# Minibinder substitutions against a Myxococcia DUF6968 protein

The target was a DUF6968 domain-containing protein from Myxococcia, possibly a single domain of it. Its site comprised an exposed strand, a helix face and nearby loops.

Target sequence: MKGAIASVEIFVAEAGTTEGQRRRLTLTVTAPDRADDGGGWMCRVALADLHRPTAVTGLDSVSALGAAIAQARAWLDALDAQGATLFRDRKGESRFQLE

Starting 91-residue minibinder: MSEEDAKELAELAKKYPRKVFRNVMSLFEAMDDEDGEGGEGNNFRFDFNDFEDPEVQKLFKRLFRLFRAFRRFRRELRRQLRENREEEKKH

A model of the two together, with the target as the first chain:
Amino acid sequence: MKGAIASVEIFVAEAGTTEGQRRRLTLTVTAPDRADDGGGWMCRVALADLHRPTAVTGLDSVSALGAAIAQARAWLDALDAQGATLFRDRKGESRFQLE
Amino acid sequence: MSEEDAKELAELAKKYPRKVFRNVMSLFEAMDDEDGEGGEGNNFRFDFNDFEDPEVQKLFKRLFRLFRAFRRFRRELRRQLRENREEEKKH
């Protein structure tokens, strides 16, 4: 995704599996920018390739970014609810968490 | 953490809904790896140069600086609390 200010790879272990190859997901966030209509701010967030780029809006740049992270958190929470475990590394030595 | 930084952080926290501020700080926490220890491979990228608007770039650089100051403060506070508990156990 072009214009990304941040990207991070997240390794997912499915429920009931602790060995083998973990699935790699890439969380990408773009710089907040003015919306096309000029009325607000837009920020895009993706969790490739589970979730395509999704645009979120806010009243200002900080609010738009906050909304994008809320979307990312919702996606990751859904994985946790399904029993998956999230790691920063493929070997599963460090857990990944948005706060 | 300087008194000026703490005041600025408090003002920013009032300016935005708590969830907005929390989410931005959570992103910074996830991306910031001062120790360089992300495990196998480098899986983080963060680039202020991708901001097209210089005023927005400056704002987020300031937010990130405050986040790092707050993280250092939190680490020191936790260390002091552990030292106090160890002294209490000696009595």
């Amino acid at each position: 995704m072009k214009g990304a200010i941040a990207s991070v790879e997240i390794f997912v272990a499915e429920a009931g599996t602790t060995e083998g190859q973990r699935r790699r997901l890439t969380l990408t966030v773009t710089a907040p920018d003015r919306a096309d209509d000029g009325g607000g701010w837009m920020c895009r967030v993706a969790l490739a390739d589970l979730h395509r780029p999704t645009a979120v809006t806010g009243l200002d740049s900080v609010s738009a970014l906050g909304a994008a992270i809320a979307q990312a958190r919702a996606w990751l929470d859904a994985l946790d609810a399904q029993g998956a475990t999230l790691f920063r590394d493929r070997k599963g030595e460090s857990r990944f968490q948005l706060e | 953490m300087s008194e000026e930084d703490a005041k600025e952080l408090a003002e920013l926290a009032k300016k935005y809904p708590r969830k907005v501020f929390r989410n931005v700080m959570s992103l910074f926490e996830a991306m910031d790896d001062e120790d360089g220890e992300g495990g196998e491979g480098n899986n983080f990228r963060f680039d202020f140069n991708d901001f097209e608007d210089p005023e927005v770039q400056k704002l987020f650089k300031r937010l990130f600086r405050l986040f790092r100051a707050f993280r250092r403060f939190r680490r020191e506070l936790r260390r002091q609390l552990r030292e106090n508990r160890e002294e209490e156990k000696k009595h």

All structures were predicted, and each outcome came from comparing modelled interfaces rather than from measurement. Residues below belong to the binder unless marked as the target's.

## 1. Y16E+E40R+F60Y

Tyr16 packed against target Val62, Glu40 had no stable partner, and Phe60 lay against target Pro32, Ser61, Val62 and Leu65. The mutant was predicted to engage the target far worse than the starting design. No reliable complex emerged; added polarity may have disrupted this largely hydrophobic patch.

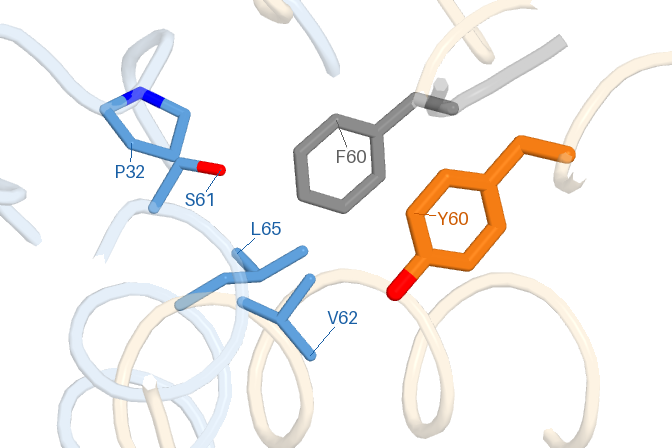
F60Y overlaid on the earlier pose near target Pro32, Ser61, Val62 and Leu65, with the old side chain gray, the new orange and target residues blue. Here and below, any dashes link polar atoms that lie close in one sampled model; some don't hold up in repeat predictions, and the text doesn't count them.

## 2. V20E+V24P

Val20 and Val24, in the binder's second helix, touched target Val62 and Leu65, respectively. One would expect this mutant to bind far more weakly than the running best. Its placement was uncertain, plausibly because glutamate brought charge to a nonpolar surface and proline disturbed the helix.

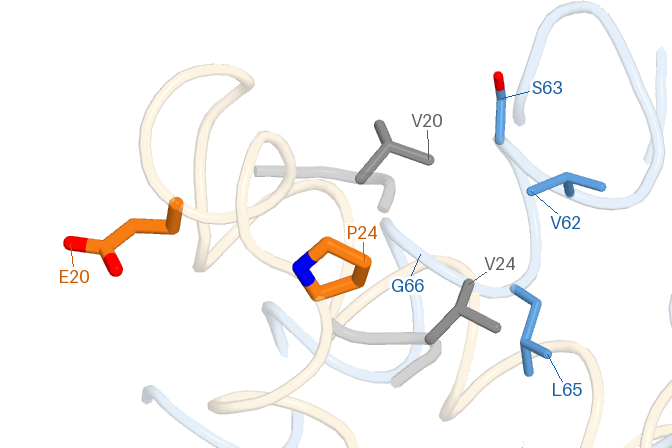
V20E+V24P overlaid on the earlier pose near target Val62 and Leu65.

## 3. L27W+F46R

Leu27 rested on target Leu65 and Ile69, and the strand residue Phe46 on target Ile5 and Ala6. Modelled binding dropped sharply. No dependable pose was found; tryptophan's bulk or arginine's charge may have suited these hydrophobic contacts poorly.

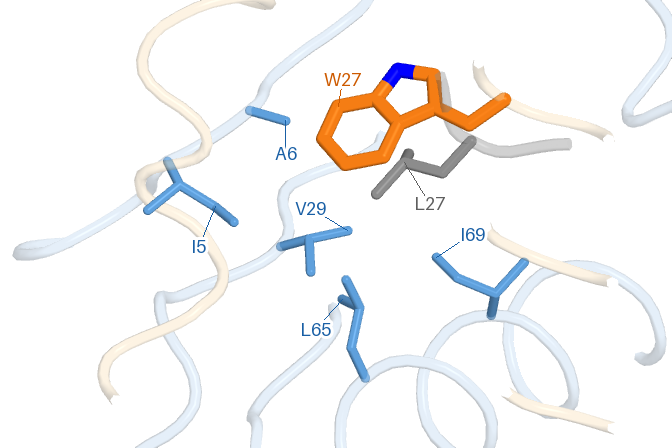
L27W overlaid on the earlier pose near target Ala6, Leu65 and Ile69.

## 4. F46E+V56K

Phe46 covered target Ile5 and Ala6, while Val56, in the third helix, touched target Trp41 and Ser61. The pair was a large setback for predicted binding. Lys56 formed a salt bridge with target Asp33 and a hydrogen bond to the target Pro32 backbone, but Glu46 had no stable contact, and Leu27 and Phe60 lost some packing. The polar gains apparently could not replace hydrophobic burial.

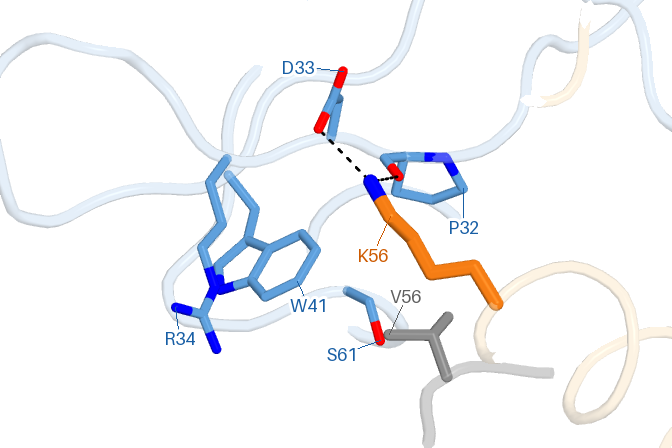
V56K beside target Pro32, Asp33, Trp41 and Ser61.

## 5. Y16F+V24E+E40M

Tyr16 and Val24 contacted target Val62 and Leu65, respectively; Glu40 had no regular partner. Per the model, these substitutions probably impaired recognition severely. The complex was poorly defined, perhaps because Glu24 would put a charge against target Leu65.

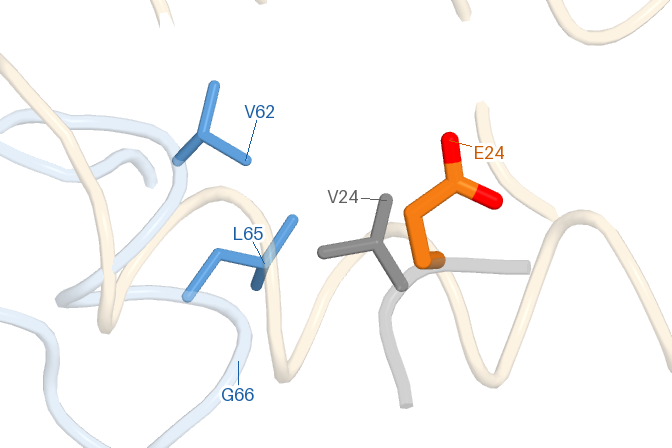
V24E overlaid on the earlier pose near target Val62, Leu65 and Gly66.

## 6. N23H+E40K+D47Y

Asn23 packed on target Gly66 and Ile69 and hydrogen-bonded to target Arg73 and the Gly66 backbone. Asp47 paired backbones with target Ile5, while Glu40 lacked a steady contact. Predicted engagement was far worse than for the running best. No convincing pose remained; histidine may have been unable to reproduce asparagine's close fit.

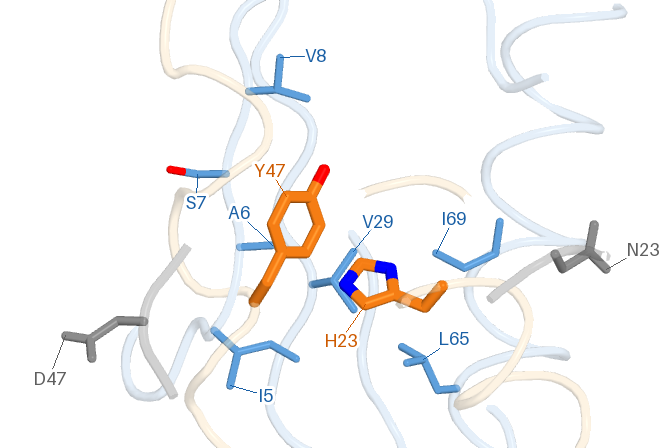
N23H+D47Y overlaid on the earlier pose near target Ile5, Leu65 and Ile69.

## 7. R22E+S26N

Arg22 sat near the like-charged target Arg73, to which Ser26 hydrogen-bonded. This mutant would be expected to bind much more weakly. It had no trustworthy pose, although the charge reversal should have relieved repulsion, and the contacts did not explain why.

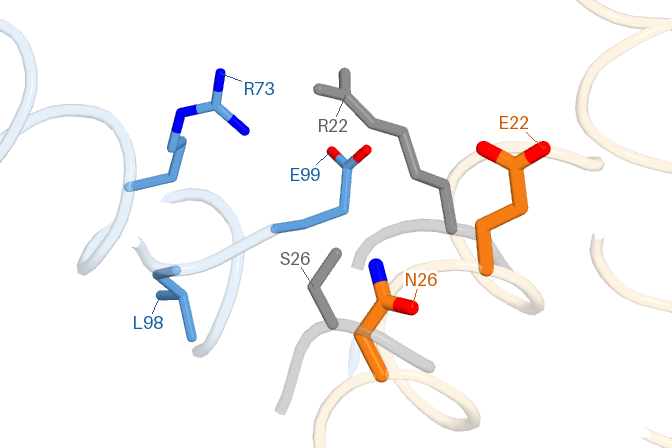
R22E+S26N near target Arg73, Leu98 and Glu99.

## 8. R22K+N23I+F51L

Arg22 neighboured target Arg73, Asn23 bonded to target Gly66 and Arg73, and the loop residue Phe51 covered target Ile5 and Ala31. Computed binding fell steeply. The model could not place the binder reliably, possibly because isoleucine cannot make asparagine's side-chain hydrogen bonds.

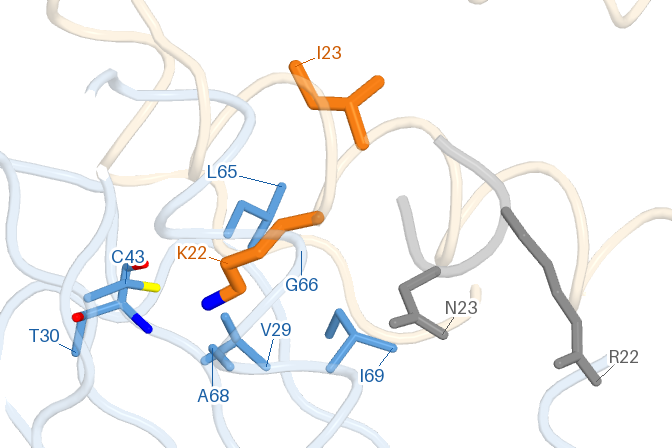
R22K+N23I overlaid on the earlier pose near target Leu65, Gly66 and Ile69.

## 9. V20A+F44I

Val20 touched target Val62, and the strand residue Phe44 touched target Val8. Together the substitutions improved predicted binding, and the mutant became the running best. Ala20 packed on target Val62 and Ser63, whereas Ile44 held no consistent contact here. Arg22 no longer sat close to target Arg73, though Leu59 lost its packing on target Val62. The smaller alanine may have let the helices settle together better, but neither substitution was tested alone.

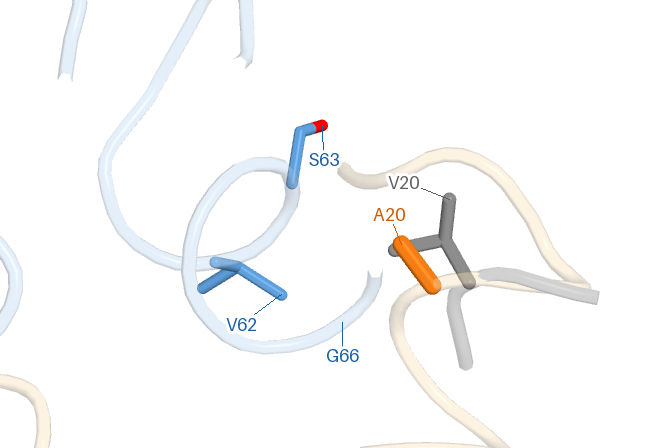
V20A beside target Val62, Ser63 and Gly66.

## 10. P17D+E34N

In the binder's loops, Pro17 grazed target Asp60 and Ser63, and Glu34 had no stable partner. Per the model, recognition probably stayed intact, and the running best was kept. Asp17 only brushed target Ser63, and Asn34 target Arg88, suggesting that both positions were peripheral.

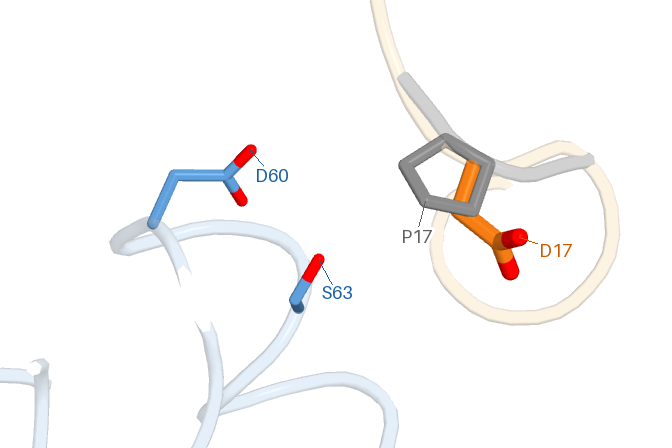
P17D near target Asp60 and Ser63.

## 11. F21H+E29Y+A30K

Phe21 and Glu29 lightly touched target Val62 and Arg88, respectively. Ala30 packed on target Phe96 and hydrogen-bonded through its backbone to target Arg88. The mutant was predicted to engage the target far worse. Its pose was unresolved; a long, positive lysine may have fitted badly beside that arginine.

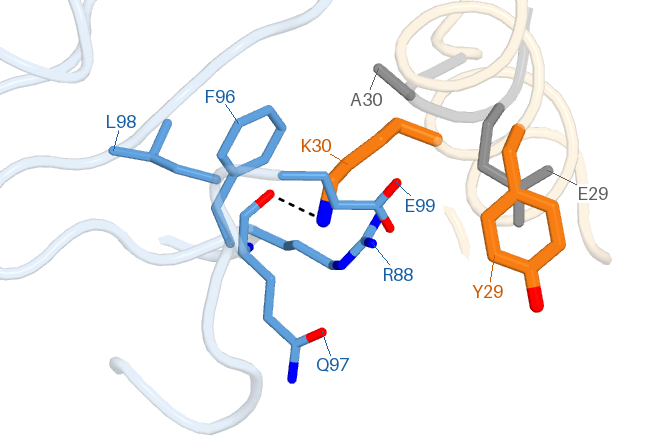
E29Y+A30K near target Arg88 and Phe96.

## 12. D50V+F60T

Asp50 touched target Gly3, and Phe60 spanned target Pro32, Ser61, Val62 and Leu65. One would expect weaker binding than with the running best. Val50 added packing on target Ile5, but Thr60 made no lasting contact and Leu27 lost target Leu65. Threonine was probably too small to replace the ring.

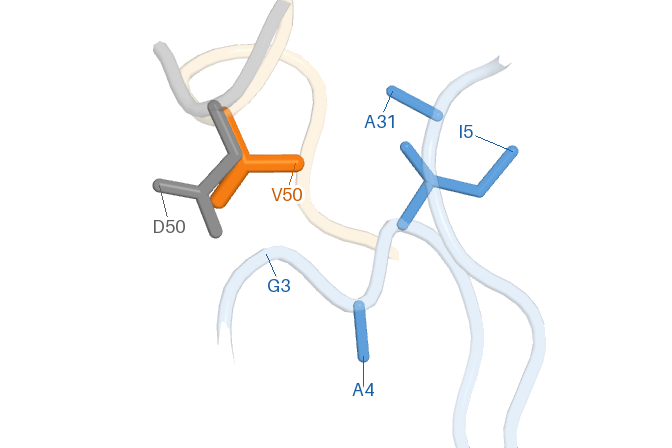
D50V beside target Gly3, Ala4, Ile5 and Ala31.

## 13. L59P+F60Y

Leu59 skimmed target Ser61 and Val62, next to the patch covered by Phe60. Modelled binding moved far downward. Tyr60 kept the ring's contacts and added hydrogen bonds to the backbone of target Ser61 and Val62, while Pro59 remained marginal. However, Ala20 lost its packing and Val56 lost target Ser61. Proline may have distorted the third helix, or the hydroxyl shifted the fit.

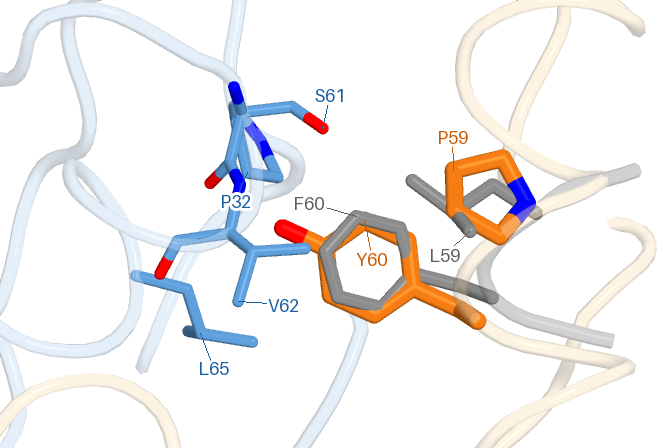
L59P+F60Y beside target Pro32, Ser61, Val62 and Leu65.

## 14. G39D+F46L+V56T

Gly39 had no steady partner, Phe46 now packed on target Ile5, and Val56 on target Trp41 and Ser61. The combination improved predicted binding and became the running best. Leu46 packed on target Ala6, Thr56 kept target Trp41, and Asp39 stayed free. Glu52 gained packing on target Asp33, while Ser26 lost its bond to target Arg73. Leucine may have fitted the strand better, though its contribution was not isolated.

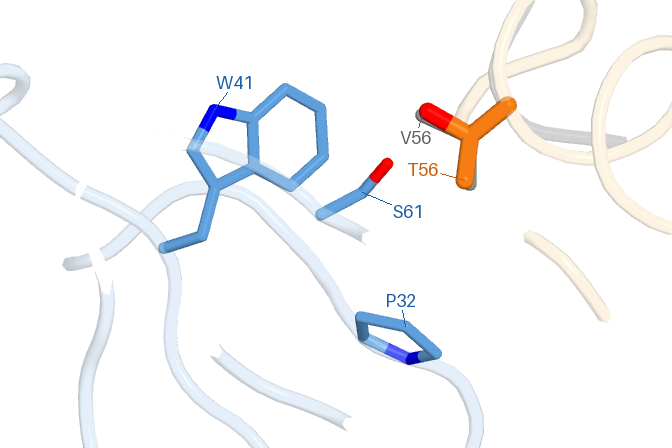
V56T beside target Pro32, Trp41 and Ser61.

## 15. E29P+M31Q+F51Y

Glu29 grazed target Arg88, Met31 packed on target Ala6 and Val8, and Phe51 on target Ile5, Ala31 and Pro32. Per the model, recognition was probably badly impaired. Pro29 reached target Glu99, but Gln31 disengaged, Tyr51 lost target Pro32, Leu27 lost target Leu65, and Ala30 lost both partners. Proline and the polar glutamine plausibly unseated the end of the second helix.

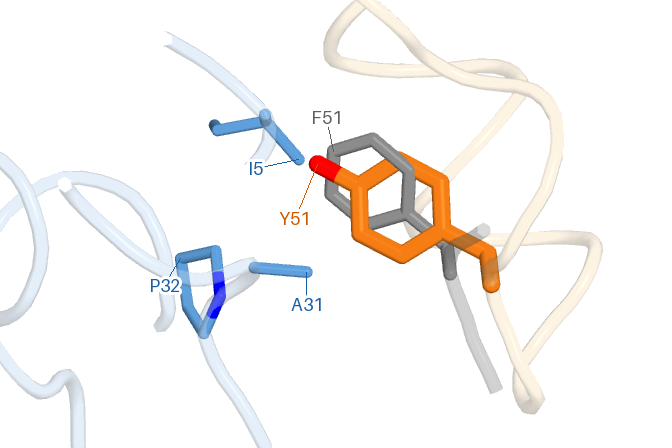
F51Y beside target Ile5, Ala31 and Pro32.

## 16. P17N+F60Q

Pro17 brushed target Asp60 and Ser63, while Phe60 occupied the patch between target Pro32 and Leu65. Predicted engagement was far worse than for the running best. Asn17 stayed peripheral, Gln60 made only glancing contacts, and Ala20 and Leu27 each lost a partner. Losing the aromatic ring was the likelier cause, since position 17 had tolerated aspartate.

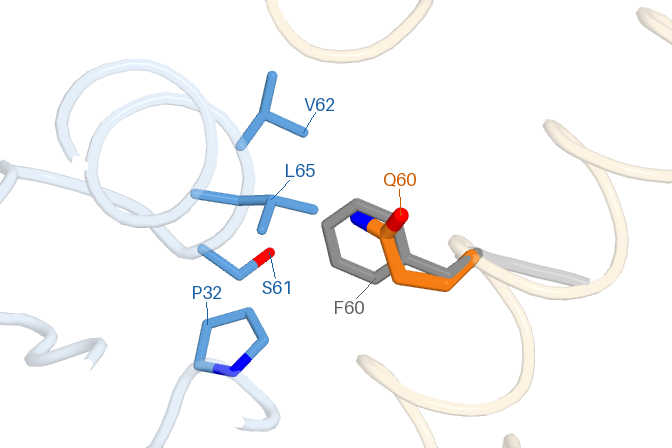
F60Q beside target Pro32, Ser61, Val62 and Leu65.

## 17. P17E+E52K+T56V

Pro17 lay at the rim by target Asp60 and Ser63, Glu52 against the like-charged target Asp33, and Thr56 on target Trp41. This mutant would be expected to bind about as tightly as the running best, which was retained. Lys52 formed a salt bridge with target Asp33, Val56 regained target Ser61, and Glu17 had no stable contact. The bridge may have been too solvent-exposed to add much.

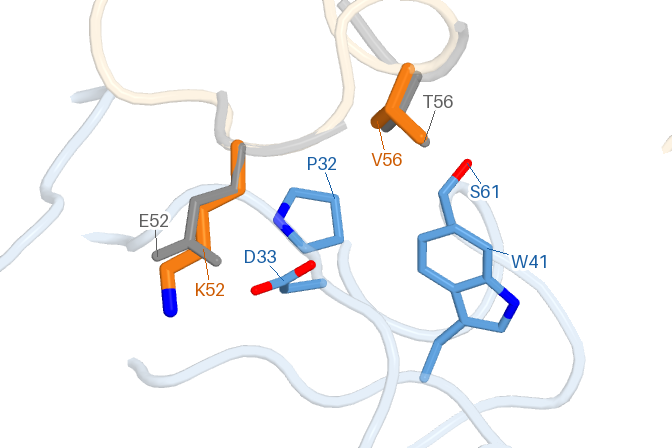
E52K+T56V beside target Asp33, Trp41 and Ser61.

## 18. A20L+I44D+T56H

Ala20 packed on target Val62 and Ser63, Ile44 by now on target Val8, and Thr56 on target Trp41. Computed binding declined sharply. Leu20 additionally reached target Gly66, Asp44 hydrogen-bonded to the target Glu9 backbone, and His56 to target Ser61, but Asn43 lost its backbone pairing with target Glu9. Extra bulk, or charge beside target Val8, may have strained the interface.

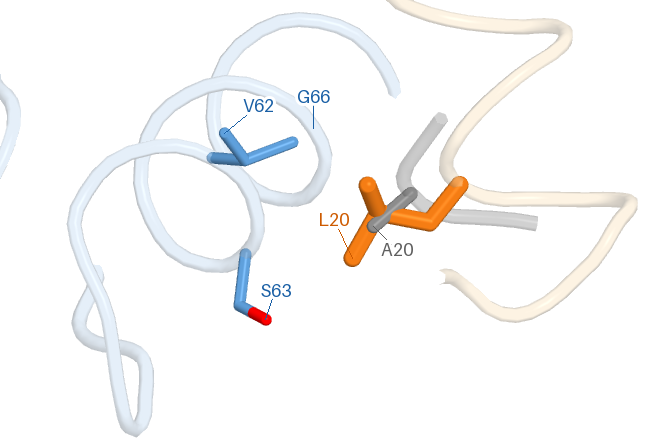
A20L beside target Val62, Ser63 and Gly66.

## The best design and what the target wanted

The best design was mutant 14, carrying V20A+G39D+F44I+F46L+V56T. Its interface was confidently modelled, and its predicted binding exceeded that of the start.

Final sequence: MSEEDAKELAELAKKYPRKAFRNVMSLFEAMDDEDGEGDEGNNIRLDFNDFEDPETQKLFKRLFRLFRAFRRFRRELRRQLRENREEEKKH

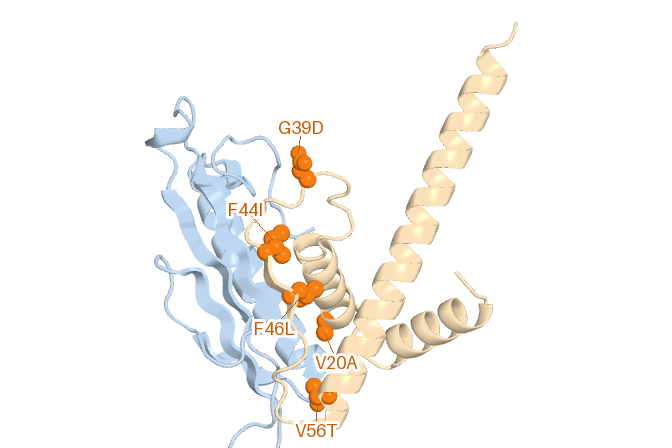
The final complex, with the target pale blue, the binder pale orange and side chains differing from the start as orange spheres.

The predictions favored backbone pairing of Asn43, Arg45 and Asp47 with target Glu9, Ser7 and Ile5, supported by hydrophobic Met31, Ile44, Leu46 and Phe51. Along the target helix, they favored small Ala20, hydrogen-bonding Asn23, aliphatic Val24 and Leu27, and aromatic Phe60. Compact side chains suited position 30, against target Phe96, and position 56, against target Trp41.

Substitutions always came in groups, so individual preferences remained inferences. The predictions argued against charge on the hydrophobic contacts, proline in the interface helices, and replacing Asn23 or Phe60. Added hydrogen bonds and salt bridges did not make up for lost packing.